Interviewer: The target is a DUF2188 domain-containing protein from Alphaproteobacteria.

Target sequence: MTTAIFIVIFARKKWWIDLNGKTKGPFVTMDGAQQEAVALASGFAKDGRRAEVQVAEPGEKRRIVYQSSDIGMLGRAAALTNH

Starting antibody Fv: VH: QVQLQQSGPRLVRPSQTLSLTCAISGDSITNIADGWNWIRQSPSRGLEWLGYTYYDDKWNNDYAVSVKSRITVNPDTSRNQFTLQLNSVTPEDTALYYCARGGLSGSFFYWGQGTLVTVSS VL: QSALTQPASVSGSPGQSITISCTGTSSASGFYNSVSWYQQHPDKAPKVLLYYVDFRPSGVSSRFSGSKSGNTASLTISGLQAEDQADYHCSSLLTGSIRVFGGGTKLTVL

Here is the predicted structure of the unmutated complex.
């Protein structure tokens, strides 16, 4: 089972979202692209699929900014059972 | 599903123009995020990216330095296809030519079937 | 001479792991995350194995993995199988939107 990884990238002077080589955009700002990518990834999580968002700024190592993953589900479960 | 179908002549004489067409099905050429590429392959040079066209407020091009003075890649939105024109060909332009769709990630996920073009008298 | 250097050939036995290198990828902004790898069987178009250094598209075996250290990217094939015998190409951005390919590596499975 593979995690869906959305990558926020800068190209052609604008920001874009990539998933499996399919690109969505453009976005004027990095934050705008990131917010949309997180919304898409959250949709995957609601469908029971693992998803993650990374940001690849020019000249920098890409970084994870969102995981819909088992950590989020564990956090909710832990909160419910925290006594 | 996106499919790329190539067409064009297999024999071109030296000094003439090599012209190839790539027809797109399963998506529109006007998808703003995509680039529409030509790549060739020969035993002596391996895979060689030649250039592409893409839409950003207008149709734009970027070309490999090695062919920049001789190449044109044009979209044809009415037929949902794009073309390669390579001028003043020599036998060194003999190669297997591919069209490919590449996103902004730089990955070529969709390739045409390939067209072997021979440049010879 | 390609801007990306790959070994001309590598070989391995079934079940082994092998690694193919691609050197010359710049750490400048355009090249930091842009390495991709392609498998090509005889008489077929290349097929993407990895992009963004180590991302595997849907449908590509987890036996294929990627990494990058400095100016060298690596493709690793674990559990080598007869059908892995093919040519392997790396690719990267050179500047802005200009693409380059490595010279290619012929993998022989013995």
């Amino acid at each position: 089972m593979t995690t869906a990884i959305f990558i926020v990238i800068f190209a052609r002077k604008k920001w874009w979202i990539d998933l499996n080589g399919k690109t969505k955009g453009p976005f004027v700002t990095m934050d705008g692209a990131q917010q949309e990518a997180v919304a898409l990834a959250s949709g995957f999580a609601k469908d029971g699929r693992r998803a993650e968002v990374q940001v690849a700024e020019p000249g920098e190592k890409r970084r994870i900014v969102y995981q819909s993953s088992d950590i989020g589900m564990l956090g909710r479960a832990a909160a419910l059972t925290n006594h | 599903q996106v499919q790329l179908q190539q067409s064009g002549p297999r024999l071109v004489r030296p000094s003439q123009t090599l012209s190839l067409t790539c027809a797109i099905s399963g998506d529109s050429i006007t998808n703003i995020a995509d680039g529409w590429n030509w790549i060739r392959q020969s035993p002596s040079r391996g895979l060689e990216w030649l250039g592409y066209t893409y839409y950003d407020d207008k149709w734009n091009n970027d070309y490999a330095v090695s062919v920049k003075s001789r190449i044109t890649v044009n979209p044809d939105t009415s037929r949902n296809q794009f073309t390669l024109q390579l001028n003043s060909v020599t036998p060194e332009d003999t190669a297997l030519y591919y069209c490919a769709r590449g996103g902004l990630s730089g990955s070529f996920f969709y390739w045409g079937q390939g067209t072997l073009v021979t440049v010879s008298s | 001479q390609s801007a990306l250097t790959q070994p001309a050939s590598v070989s391995g036995s079934p079940g082994q792991s092998i690694t193919i290198s691609c050197t010359g990828t710049s750490s400048a902004s355009g090249f930091y995350n842009s390495v991709s790898w392609y498998q090509q069987h005889p008489d077929k178009a290349p097929k993407v194995l990895l992009y963004y250094v180590d991302f595997r598209p849907s449908g590509v075996s987890s036996r294929f993995s990627g990494s990058k250290s400095g100016n060298t990217a690596s493709l690793t094939i674990s559990g080598l199988q007869a059908e892995d015998q093919a040519d392997y190409h790396c690719s990267s951005l050179l500047t802005g939107s200009i693409r380059v390919f490595g010279g290619g590596t012929k993998l022989t499975v013995l």

All structures and outcomes here are computed predictions, untested by experiment.

The first candidate is VH Ile32Thr, numbering each chain sequentially. The isoleucine rests on target Trp16 and makes a backbone hydrogen bond to target Arg12. What happens?

Designer: The prediction is essentially unchanged, so the start remains the incumbent, our best design so far. Threonine holds no steady contact, but VH Ala33 picks up a backbone bond to Arg12, which may compensate. Residues I name without VH or VL are the target's.

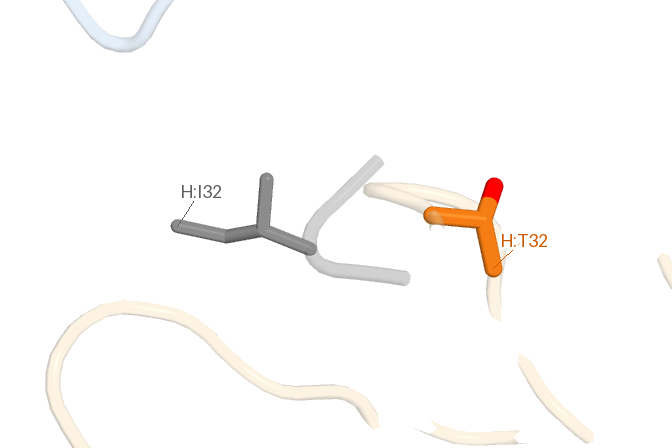
VH Ile32Thr, with the old side chain gray and the new orange; target residues, blue in other close-ups, are too distant to appear. Each close-up shows one of several predicted models, with close polar atoms joined by dashes; the text counts only contacts that most of the models share.

Interviewer: VL Ser29 lies against Pro58. What about VL Ser29Tyr?

Designer: It is predicted to be harmless, and the incumbent stays. The ring finds no lasting partner, suggesting that the serine's contact matters little.

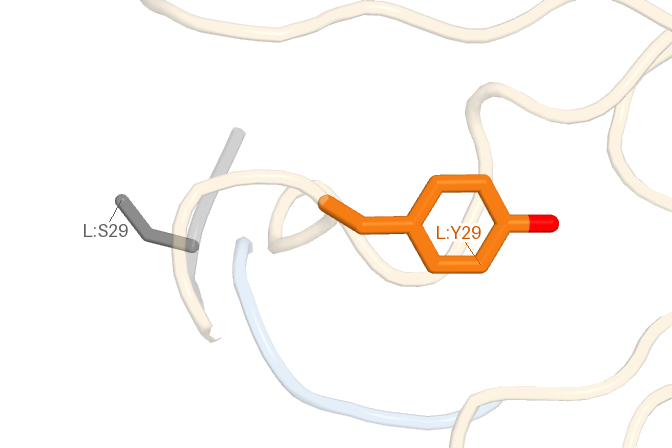
VL Ser29Tyr, with no target residue near enough to draw.

Interviewer: Next is VL Ser29Val/Phe31Tyr. The serine touches Pro58, while the phenylalanine has no stable contact.

Designer: This comes out ahead in the prediction and becomes the incumbent. Valine leaves Pro58, but VL Tyr31 lies against Pro58 and Gly59, bonding backbone to backbone with the glycine, and VL Tyr32 also reaches Pro58. A closer fit to this loop probably helps, though neither mutation is tested alone.

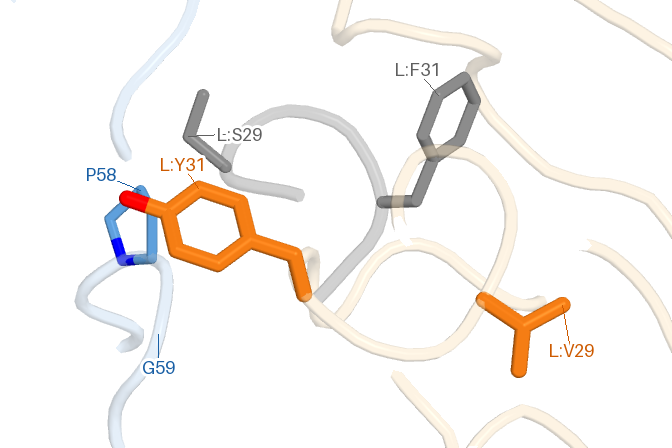
VL Ser29Val/Phe31Tyr with target Pro58 and Gly59.

Interviewer: And VH Leu104Val/Phe109Asp? The leucine touches Arg12, Trp16 and Thr23, and the phenylalanine touches Asn20 and Gly21.

Designer: The modelled interface improves, and both mutations carry forward. Valine keeps the leucine's partners and adds Ile9, while aspartate makes no steady contact. A compact hydrophobic group may suit these strands, but replacing the phenylalanine could also contribute.

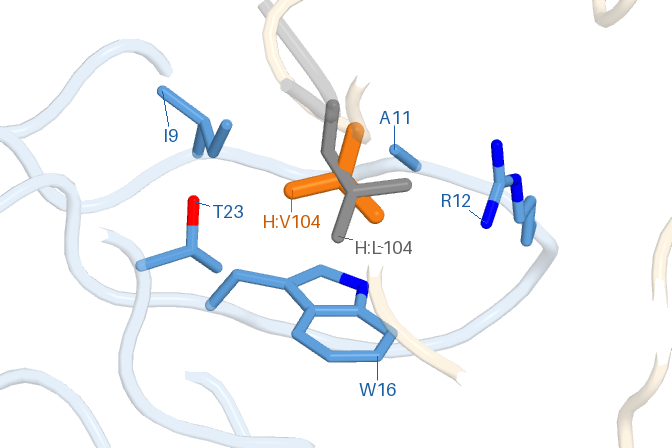
VH Leu104Val among target Ile9, Ala11, Arg12, Trp16 and Thr23.

Interviewer: Now VH Val104Trp/VL Tyr31Asn, changing that valine and the tyrosine on Pro58 and Gly59.

Designer: It falls far behind in the prediction. No reliable pose emerges, so there are no contacts to interpret. Tryptophan may be too bulky, or asparagine may give up useful packing.

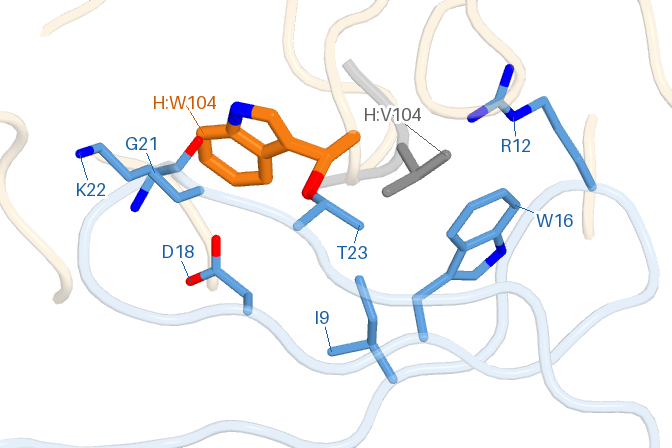
VH Val104Trp with nearby target residues, including Ile9, Arg12, Trp16 and Thr23.

Interviewer: What of VH Tyr54Asp/Ser105Leu? The tyrosine leans on Arg12, and the serine only grazes Ile9.

Designer: The modelled interface deteriorates sharply. Yet aspartate forms a salt bridge with Arg12, and leucine reaches Ile9, Asp18 and Thr23, so the contacts don't explain it. Losing the aromatic ring or covering charged Asp18 with a large hydrophobic group might be costly.

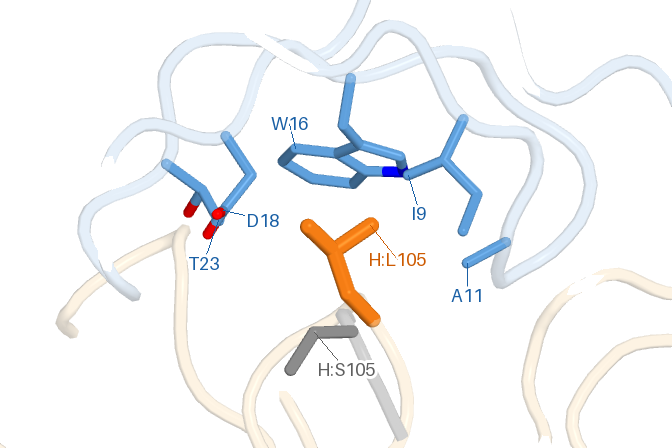
VH Ser105Leu with target Ile9, Ala11, Trp16, Asp18 and Thr23.

Interviewer: Then VH Ala33Lys/Val104Ile. The alanine touches Thr23, and the valine touches Ile9, Arg12, Trp16 and Thr23.

Designer: That pair is predicted to be harmful. Both positions keep their partners, although VL Asn33 loses Ala56. The cause is unclear; the larger side chains may crowd Thr23.

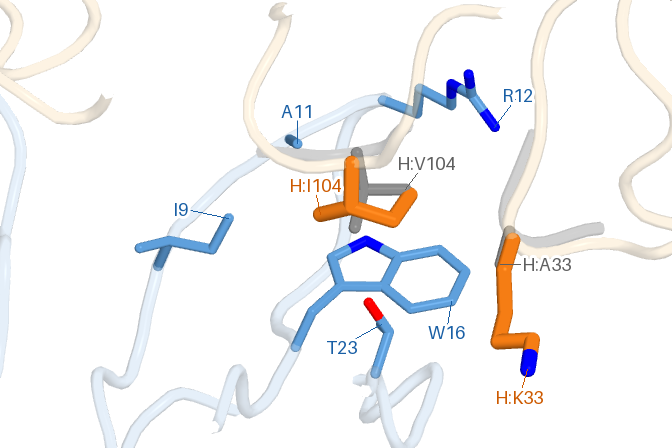
VH Ala33Lys/Val104Ile near target Ile9, Arg12, Trp16 and Thr23.

Interviewer: VH Asp56 forms a salt bridge with Lys14. VL Tyr52 covers Ile7 and Ile9 and makes a backbone hydrogen bond to Arg62. How does VH Asp56Tyr/VL Tyr52Ser fare?

Designer: It comes out behind in the prediction. The pose shifts, the new tyrosine meets Pro26, and serine retains only the backbone bond. Salt bridges appear at Lys22 and Arg12, but VH Arg101 approaches the like-charged Lys22. These gains apparently cannot replace the lost bridge and hydrophobic packing.

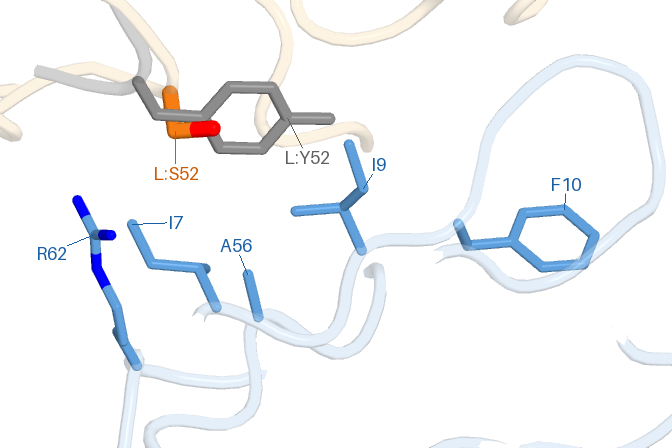
VL Tyr52Ser with target Ile7, Ile9 and Arg62.

Interviewer: Consider VL Tyr31Ile/Tyr52Met, replacing the tyrosines on the Pro58 loop and on Ile7 and Ile9.

Designer: The prediction is about level, so the incumbent stands. Isoleucine touches only Gly59, while methionine preserves the Ile7 and Ile9 packing and the Arg62 bond. VL position 52 seems to need hydrophobic reach more than a ring.

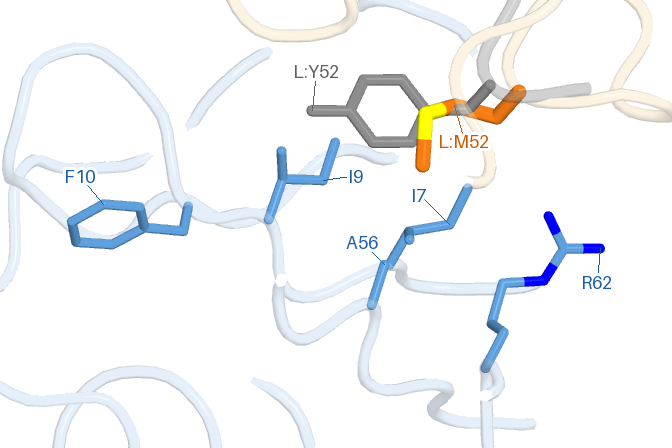
VL Tyr52Met with target Ile7, Ile9 and Arg62.

Interviewer: VL Phe55 sits on Ile5 and Ile7. What does VL Phe55Trp do?

Designer: It is predicted to be very harmful. Tryptophan touches the same isoleucines, and VL Tyr52 even gains a hydrogen bond to Asp18, so the contacts offer no explanation. Perhaps the larger ring fits awkwardly.

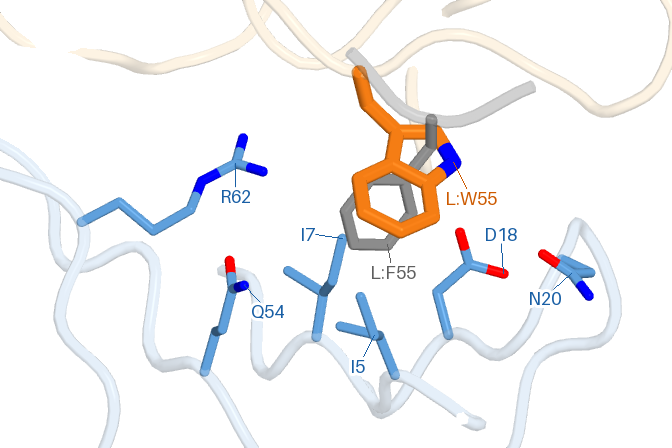
VL Phe55Trp with surrounding target residues, including Ile5, Ile7 and Asp18.

Interviewer: And VL Tyr52Ala, at the tyrosine contacting Ile7, Ile9 and Arg62?

Designer: The modelled interface deteriorates. The backbone bond to Arg62 survives, but alanine reaches neither isoleucine. Together with the serine and methionine candidates, this suggests that covering that hydrophobic patch matters.

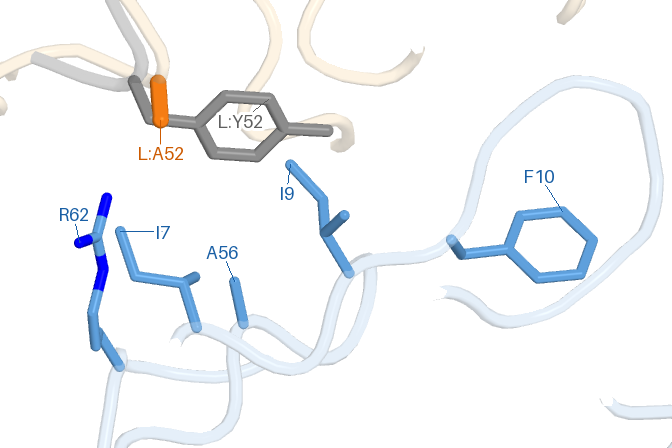
VL Tyr52Ala with target Ile7, Ile9 and Arg62.

Interviewer: VH Ser105 just brushes Ile9. What about VH Ser105Thr?

Designer: It is predicted to be helpful and joins the incumbent. Threonine settles against Asp18, and VH Tyr52 gains a hydrogen bond to Arg12. The extra methyl probably adds packing while the hydroxyl, which leucine lacks, keeps the site polar beside the acid.

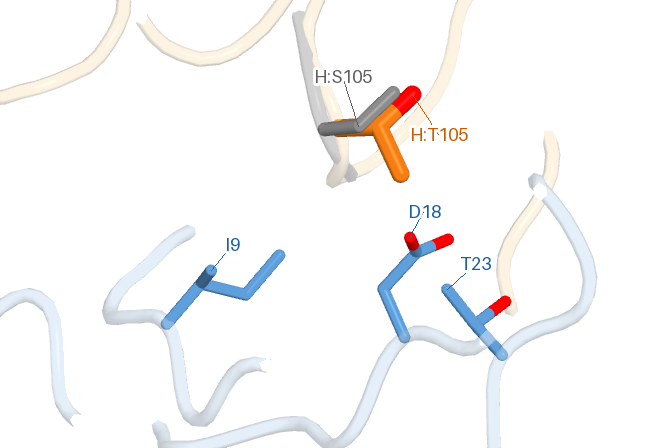
VH Ser105Thr with target Ile9, Asp18 and Thr23.

Interviewer: Next, VL Tyr31Asp. The tyrosine lies on Pro58 and Gly59, with a backbone bond to the latter.

Designer: This candidate comes out behind in the prediction. Aspartate only skims Pro58, Gly59 and Glu60, and the bond is gone. A short acid probably packs poorly here and may be repelled by Glu60.

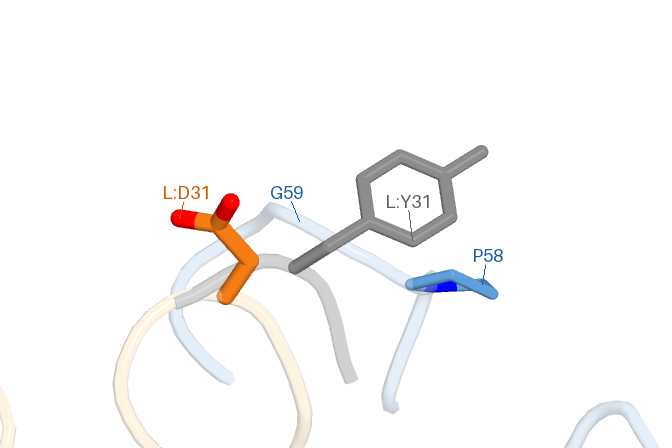
VL Tyr31Asp with target Pro58 and Gly59.

Interviewer: How about VH Val104Tyr/VL Tyr52Ala? The valine now contacts Ala11, Arg12, Trp16 and Thr23, and the tyrosine contacts Ile7, Ile9, Ala56 and Arg62.

Designer: The modelled interface deteriorates greatly. VH Tyr104 keeps only Trp16 and Thr23, and alanine only the Arg62 bond. Alanine alone costs less, albeit against an earlier incumbent, so bulk at VH 104 probably adds to the damage.

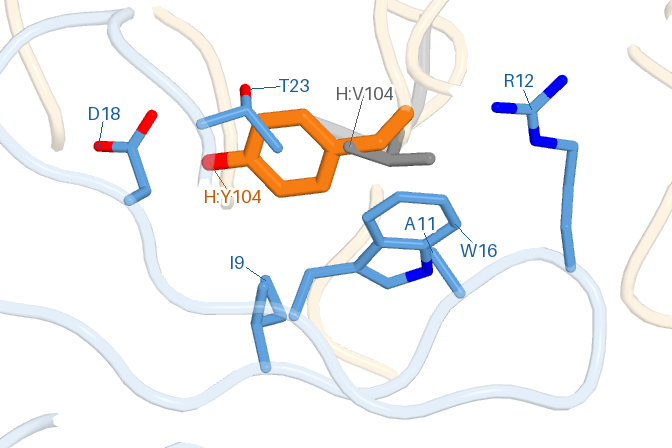
VH Val104Tyr near target Ala11, Arg12, Trp16 and Thr23.

Interviewer: VL Asp54 forms a salt bridge with Arg62. What follows from VL Asp54Met?

Designer: It lands far behind in the prediction. Methionine hardly reaches Arg62, VH Tyr52 loses its Arg12 bond, and VL Tyr32 leaves Pro58. The charge pair likely helps anchor the wider interface.

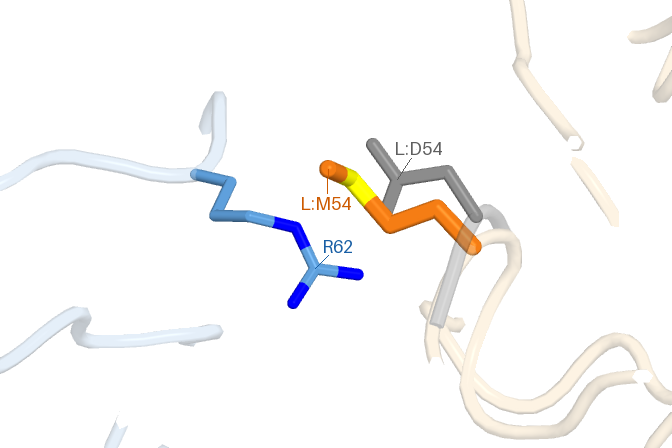
VL Asp54Met with target Arg62.

Interviewer: Which design is best overall?

Designer: The incumbent carrying VH Leu104Val/Ser105Thr/Phe109Asp and VL Ser29Val/Phe31Tyr. It comes out far ahead of the start in the prediction, with moderate confidence in its modelled interface.

Its sequence: VH: QVQLQQSGPRLVRPSQTLSLTCAISGDSITNIADGWNWIRQSPSRGLEWLGYTYYDDKWNNDYAVSVKSRITVNPDTSRNQFTLQLNSVTPEDTALYYCARGGVTGSFDYWGQGTLVTVSS VL: QSALTQPASVSGSPGQSITISCTGTSSAVGYYNSVSWYQQHPDKAPKVLLYYVDFRPSGVSSRFSGSKSGNTASLTISGLQAEDQADYHCSSLLTGSIRVFGGGTKLTVL

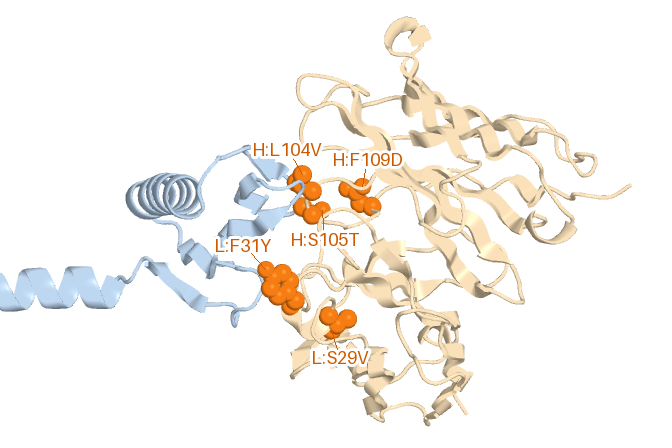
The whole final complex, with the target pale blue, the binder pale orange and side chains that differ from the start as orange spheres.

Interviewer: What does this target want from a binder?

Designer: The predictions favor well-sized hydrophobic groups on its strands: phenylalanine at VL 55 over Ile5 and Ile7, tyrosine or perhaps methionine at VL 52 over Ile7 and Ile9, and compact valine at VH 104 by Trp16 and Thr23. Around these, they favor aspartate at VL 54 for Arg62, threonine at VH 105 beside Asp18, and tyrosine at VL 31 on the Pro58 loop. VH Tyr54 and VH Asp56 look worth keeping, though the evidence there, as at VH 104, comes from paired mutations.

They disfavor tryptophan at VL 55, tiny residues at VL 52, an acid at VL 31, losing the charge at VL 54 and, probably, large rings at VH 104.